The target was a bifunctional nuclease family protein from Actinomycetota. Its binding site comprised a largely hydrophobic patch of strands and loops, together with a helical stretch nearer the C-terminus bearing both nonpolar and charged side chains. The starting design was a 64-residue, two-helix minibinder.

Target sequence: MKPVDLVGLHVEAMSGSPVVIVREHDAPHRVVPIFVGGAEAASIAVALSGQRPPRPLTHDLMVALVAGLGAQLDRVEVTALRDGAFLAELAVSGPDGPRRLDARPSDGIALAVRVGAPLYVSEDVLDEAGTVLAEQPAEEDIDQVVADFRTHLDRLDPDALAAAIGDPPEGPGPDPSGPDEEPPERRD

Starting binder sequence: RRRLTEEERREIRRILFQLKAGILHLSLLMGQFPPGSPAYRKLFDVRREGYRVFMRFRDILRSQ

The two are predicted to dock like this:
Amino acid sequence: MKPVDLVGLHVEAMSGSPVVIVREHDAPHRVVPIFVGGAEAASIAVALSGQRPPRPLTHDLMVALVAGLGAQLDRVEVTALRDGAFLAELAVSGPDGPRRLDARPSDGIALAVRVGAPLYVSEDVLDEAGTVLAEQPAEEDIDQVVADFRTHLDRLDPDALAAAIGDPPEGPGPDPSGPDEEPPERRD
Amino acid sequence: RRRLTEEERREIRRILFQLKAGILHLSLLMGQFPPGSPAYRKLFDVRREGYRVFMRFRDILRSQ
């Protein structure tokens, strides 16, 4: 596990997808984008602002329940990336000793920000989803970034897949439908 | 038309994640250059290409 900081909550401009960015404390300072739902992003944003909403959020209630039961959230760990979805665990200590609870990273982060609990990401997640974001890149570095991304795109063929399953061959128009960005939250 | 297998659905979810992460990276880099600069334009163009591919895979998955 590597300690990380929450360094930003953004909305990706083209897709409207909310994203939490976390960064390793130590070199190489890899960043991991954790895409979250709109409600969870709003909860994290409220906690980061330090403002208290007129209605307590679900995460505020969870903090109160943990404290009311004589427990504390010791840390949040992002443990795996499976099928485009991150898995997390909460380390909680209470009267009966330590416990680990499965959680969505968005819920874990929302709680961690509220109580000041440290965040961690597994080495495996950093290896799979971590990127070193260069500050002030040279123009030559941009040419390589563009070429690498274009090569990645060239290996993908969504129209061949669509044809194989009998979908229409026409590409979709731009879709401004916004932040349907957590695939594992679909039904079934 | 046929339904996607669960393995195909998992692979598309991985592709969608990698495309979103790559698009985000391009957007962050664009913020370091003046609009209209050569670097900004190159990043903008390839990001648009990426978003088109993203939407096509997303639409395939949604049709299931």

All structures and outcomes here came from computational prediction, and none from experiment. Each step mutated the best binder so far, termed the parent, and was compared with it.

Step 1 changed Arg1 to Leu in the N-terminal loop and Ala39 to Tyr in helix 2. Predicted binding was weaker than the parent's, and both mutations were discarded. Leu1 still touched target Gly166 but could not form arginine's salt bridge to Asp167. Tyr39 kept alanine's contact with target Ile142 and also reached Glu139. The lost charge pair or the added bulk may have been responsible.

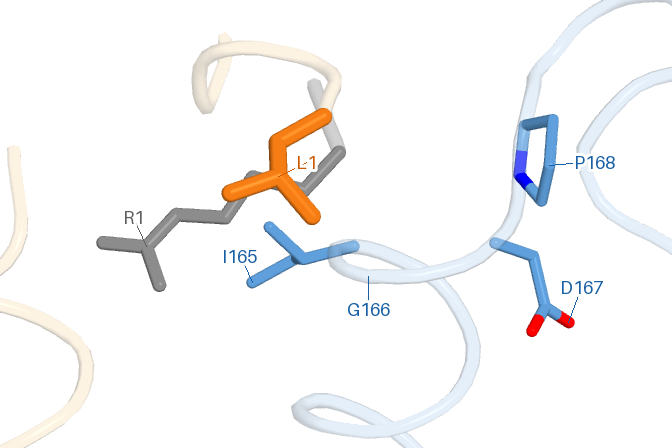
Arg1 to Leu beside target Gly166 and Asp167, with the old side chain in gray, the new in orange and target residues in blue. The close-ups each come from a single predicted structure, whose polar contacts are dashed; a bond that most other predictions lack is treated as absent in the text.

Step 2 changed Arg14 to Lys and Gln32 to Ser, both in helix 1. The modelled interaction kept about the strength of the parent, which was retained. Lysine preserved the positive charge against target Asp83. The shorter serine gave up glutamine's hydrogen bonds to the backbone of target Ala134 and Gln136 and rested against Pro137, suggesting that those bonds were dispensable.

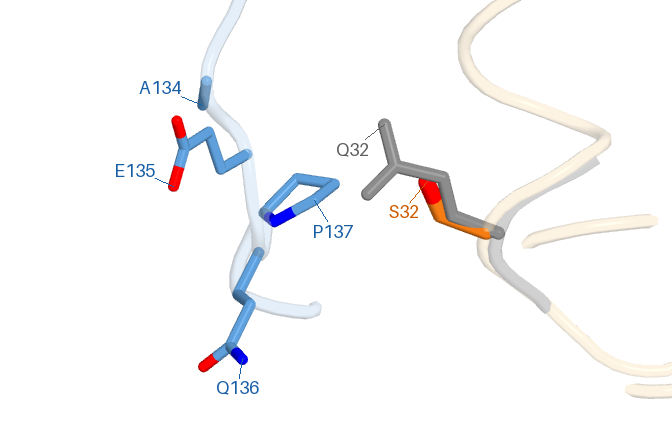
Gln32 to Ser beside target Ala134, Glu135, Gln136 and Pro137.

Step 3 changed Leu61 to Tyr in helix 2. Predicted binding tentatively improved, and this variant became the parent. Neither side chain made lasting contact with the target, so the contacts did not explain the gain.

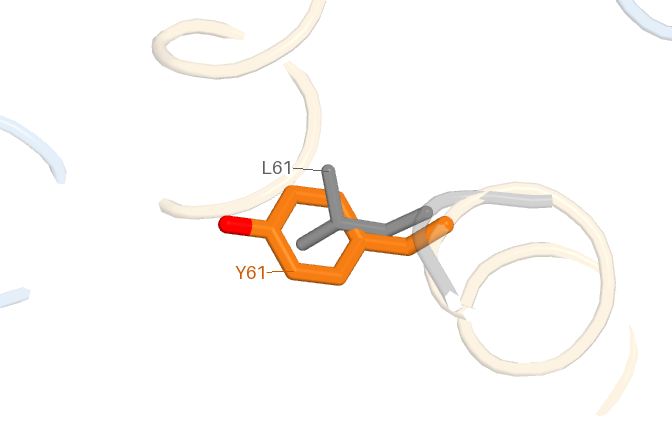
Leu61 to Tyr, with no target residue near enough to be drawn.

Step 4 changed Phe17 to Tyr in helix 1. Computed binding increased, and the mutation was carried forward. Phenylalanine had sat among target Phe35, Leu81, Gly84, Phe86 and Ala129. Tyrosine kept most of this packing, touched Asp180 and added a hydrogen bond to the backbone of target Pro33. The gain plausibly arose because its hydroxyl found a polar partner while the ring still filled the hydrophobic pocket.

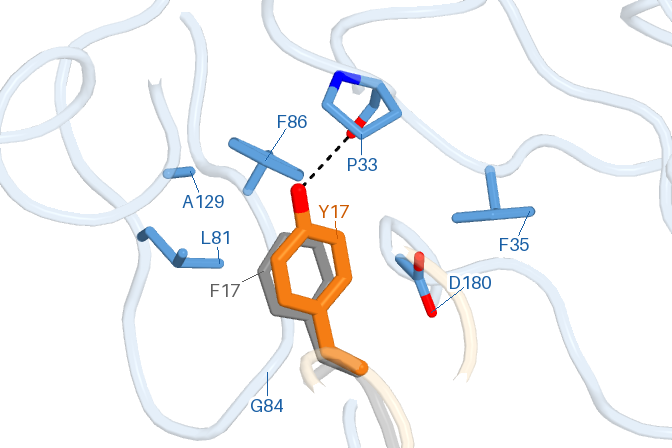
Phe17 to Tyr among target Pro33, Phe35, Leu81, Phe86 and Ala129.

Step 5 changed the C-terminal Gln64 to Asp. The prediction was that this variant might well bind as tightly as the parent, and it was not adopted. Glutamine had only grazed target Ile165 and aspartate had no regular partner, so little was at stake.

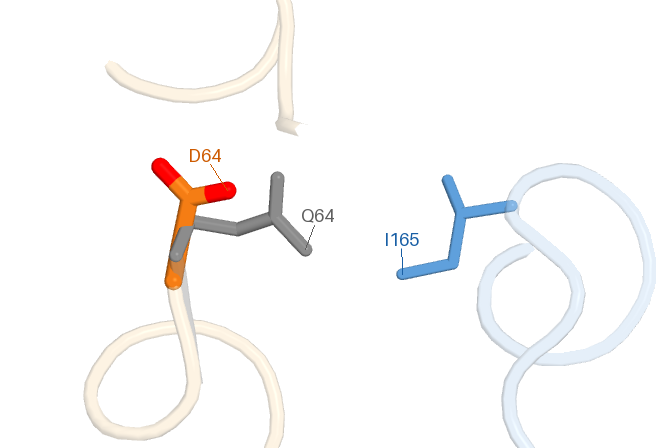
Gln64 to Asp near target Ile165.

Step 6 changed Lys42 to Met in helix 2. Modelled binding was probably indistinguishable from that of the parent, which stood. A salt bridge to target Asp143 gave way to nonpolar packing against Ile142, and the two may have been of similar value.

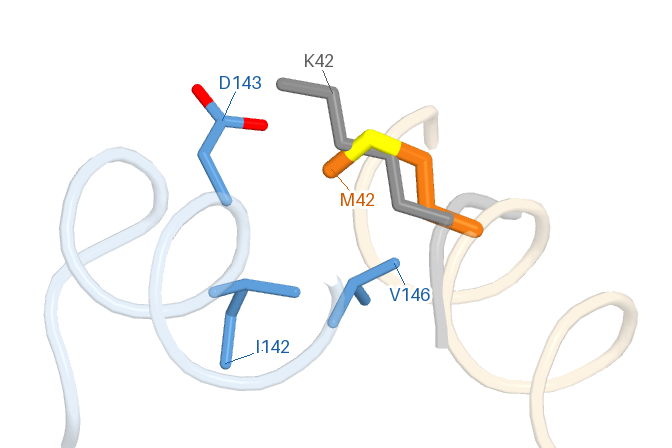
Lys42 to Met beside target Ile142, Asp143 and Val146.

Step 7 changed Arg2 to Val in the N-terminal loop. Predicted binding was equivalent to the parent's, and arginine stayed. It had packed against target Ile165 and shared a main-chain hydrogen bond with it, whereas valine made only glancing contact. This attachment apparently contributed little.

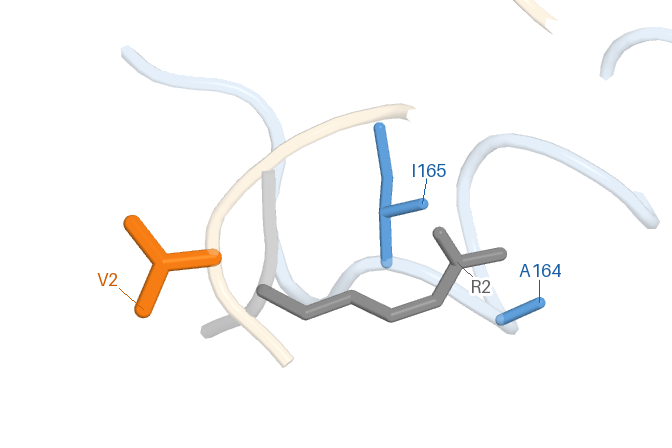
Arg2 to Val beside target Ala164 and Ile165.

Step 8 changed Ala21 to Ile in helix 1 and Phe33 to Leu in the loop between the helices. The modelled interaction lost much strength against the parent, and both mutations were dropped. Ala21 had just brushed target Pro33 and Phe35, while the larger isoleucine pressed on Pro33. Phe33 had covered target Pro137 and Ile142, but leucine scarcely reached Ile142. Binder Tyr17 also lost contact with target Ala129. Crowding beside the pocket, loss of aromatic packing, or both could have caused the decline.

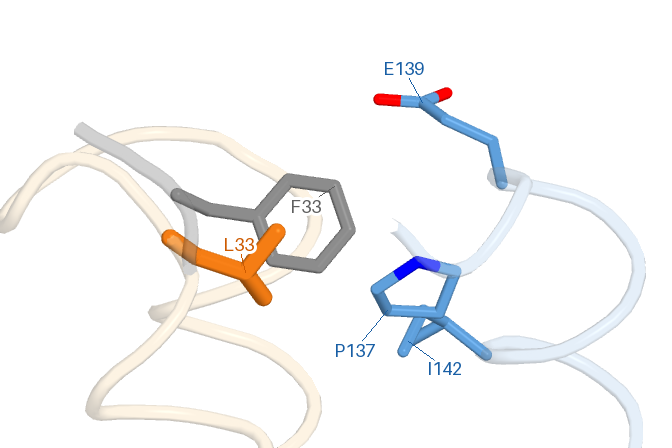
Phe33 to Leu beside target Pro137, Glu139 and Ile142.

Step 9 changed Arg13 to Ala and Gln32 to Glu in helix 1. Predicted binding was tentatively unchanged, and neither mutation was kept. Position 13 only skimmed target Asp83 and Gly84 with either residue. Glu32 stayed against target Pro137 but, lacking glutamine's amide donor, lost the backbone hydrogen bonds to Ala134 and Gln136. As with serine, these seemed expendable.

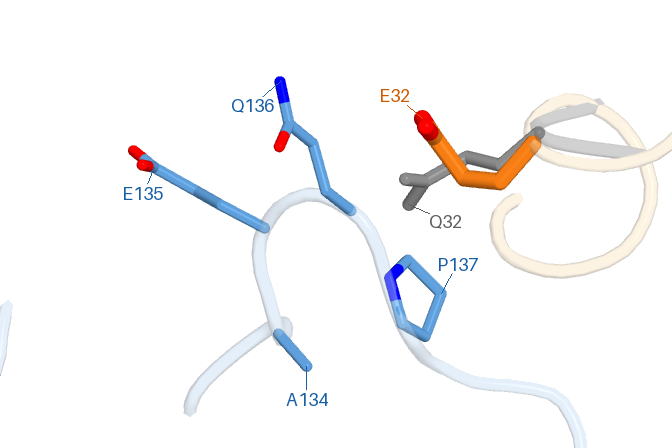
Gln32 to Glu beside target Ala134, Glu135, Gln136 and Pro137.

Step 10 changed Arg56 to Met and Arg62 to Thr in helix 2. Computed binding showed no appreciable change, so the parent remained. Met56 preserved packing on target Pro158 without the salt bridge to Asp159, and Thr62 lost arginine's contact with target Asp175. Both interactions with acidic residues may have been too solvent-exposed to matter much.

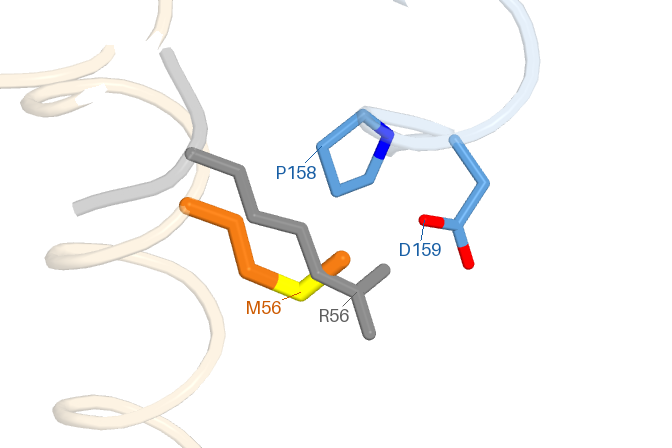
Arg56 to Met beside target Pro158 and Asp159.

Step 11 changed Tyr17 to Asp in helix 1 and Ala39 to Asp in helix 2. The prediction was that this variant might well bind far less tightly than the parent, and it was rejected. Asp17 lost all of tyrosine's pocket packing and its hydrogen bond to target Pro33. Asp39 still touched target Ile142 but placed a negative charge near Asp143. The binder shifted, with its Arg10, Lys20 and Ile23 losing contacts. An emptied hydrophobic pocket and charge repulsion were both plausible causes, and this step could not separate them.

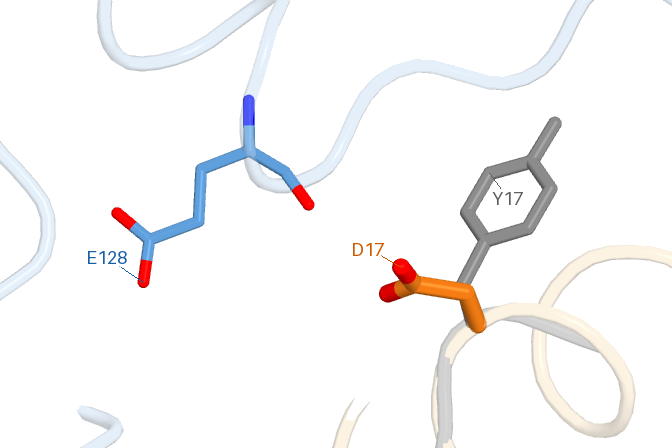
Tyr17 to Asp with target Glu128, the old binder being superimposed on the new pose.

Step 12 changed Tyr61 to Asp in helix 2. Modelled binding probably differed little from the parent's, and tyrosine was retained. Neither residue engaged the target consistently. Since aspartate served about equally well, the earlier gain at this position could not be attributed to an aromatic ring.

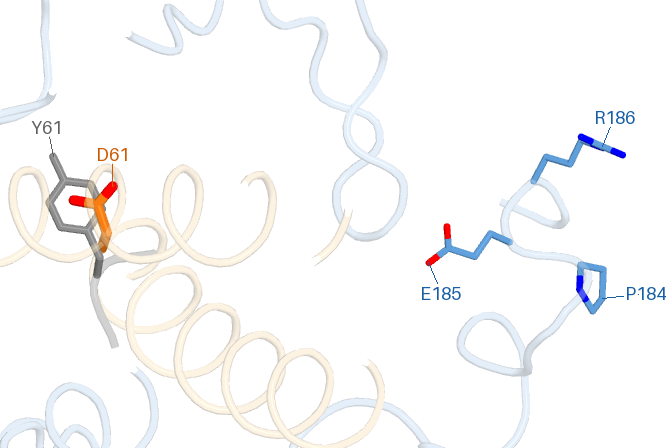
Tyr61 to Asp with target Pro184, Glu185 and Arg186.

Step 13 changed Gly50 to Trp in helix 2. Predicted binding was on a par with the parent's, and glycine stayed. It had lain just within reach of target Phe149 and Leu153. Tryptophan packed on both and on His152, and hydrogen-bonded to the Phe149 backbone. However, binder Leu29 lost target Val145 and binder Val46 lost target Arg150, which perhaps offset the new contacts.

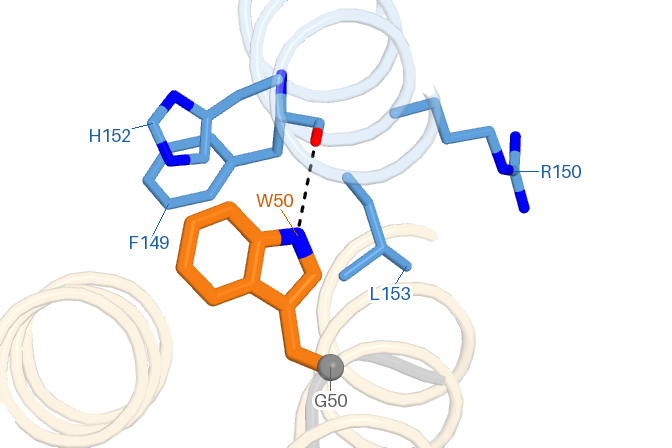
Gly50 to Trp against target Phe149, Arg150, His152 and Leu153.

Step 14 changed Phe54 to Arg and Asp59 to Glu in helix 2. The modelled interaction roughly matched the parent's in strength, and the pair was set aside. Position 54 exchanged a faint contact with target Ser177 for faint ones with Glu12, Ser15 and Ser17. Glu59 avoided aspartate's close approach to the like-charged target Glu170 but found no stable partner. Both positions appeared peripheral.

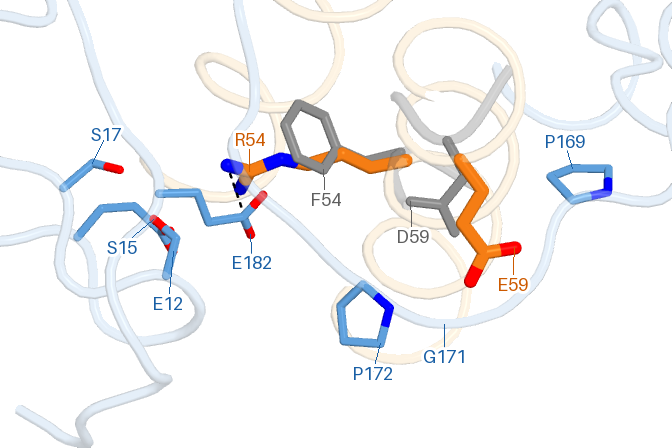
Phe54 to Arg and Asp59 to Glu, with target residues including Glu12, Ser15, Ser17 and Pro169.

Step 15 changed Leu26 to Met and Ser27 to Glu in helix 1. Predicted binding tentatively improved, and the pair entered the parent. The longer, flexible methionine kept leucine's contact with target Phe149 and extended to Val145. Serine had hardly touched target Glu12, whereas glutamate packed against Glu12 and Ala13 and hydrogen-bonded to the Ala13 backbone. Together these additions apparently outweighed the proximity of the two glutamates, although neither mutation was tested alone.

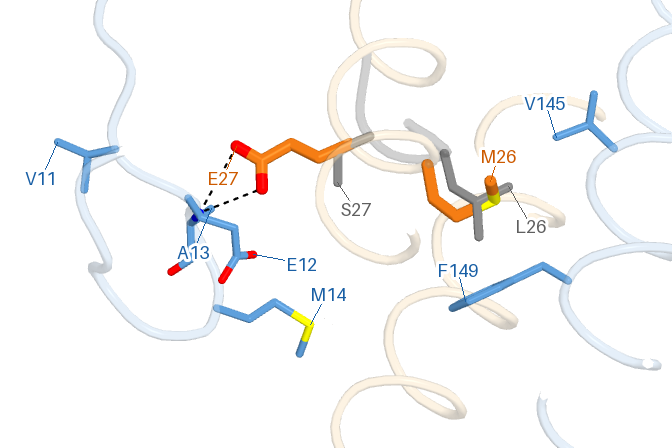
Leu26 to Met and Ser27 to Glu, with target Glu12, Ala13, Val145 and Phe149.

Step 16 changed Val46 to Ile in helix 2. Computed binding was essentially unaltered, and valine was kept. Isoleucine maintained packing on target Val146, Phe149 and Arg150 and added Leu153, while binder Leu43 lost target Val146. The extra methyl group seemed merely to redistribute contacts.

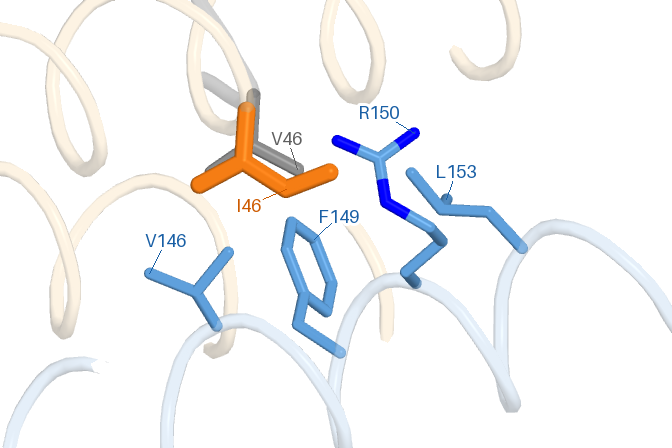
Val46 to Ile against target Val146, Phe149, Arg150 and Leu153.

The best design overall came from step 15 and carried Phe17 to Tyr, Leu26 to Met, Ser27 to Glu and Leu61 to Tyr. It was predicted to bind far better than the starting design, with a confidently modelled interface.

Final binder sequence: RRRLTEEERREIRRILYQLKAGILHMELLMGQFPPGSPAYRKLFDVRREGYRVFMRFRDIYRSQ

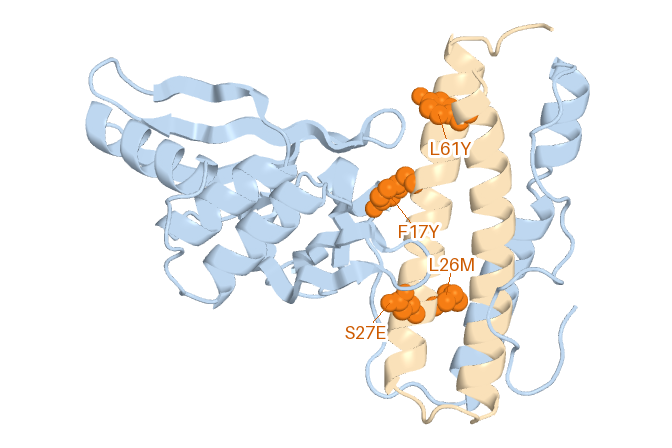
The final complex, with the target in pale blue, the binder in pale orange and side chains differing from the start as orange spheres.

The predictions favored an aromatic residue at binder position 17, with tyrosine best of those tried, filling the pocket of target Phe35, Leu81 and Phe86 and bonding to the Pro33 backbone. They also favored Met26 and Glu27 as a pair, supplying nonpolar reach toward target Val145 and Phe149 and a hydrogen bond to Ala13. Hydrophobic side chains carried much of the remaining interface: binder Leu24 on the target strands, Leu29, Phe33, Leu43 and Val46 along the helix from target Ile142 to Phe149, and Val53, Phe57 and Ile60 across target Leu153 to Ala162. Of these, only positions 33 and 46 were varied.

The binder's salt bridges from positions 42 and 56 and hydrogen bonds from position 32 appeared replaceable, and extra bulk at 46 or 50 brought no predicted benefit. The combinations to avoid were Asp17 with Asp39, Ile21 with Leu33 and, less severely, Leu1 with Tyr39. Although these mutations were not separated, the predictions favored keeping rings at 17 and 33, small uncharged residues at 21 and 39, and arginine at 1.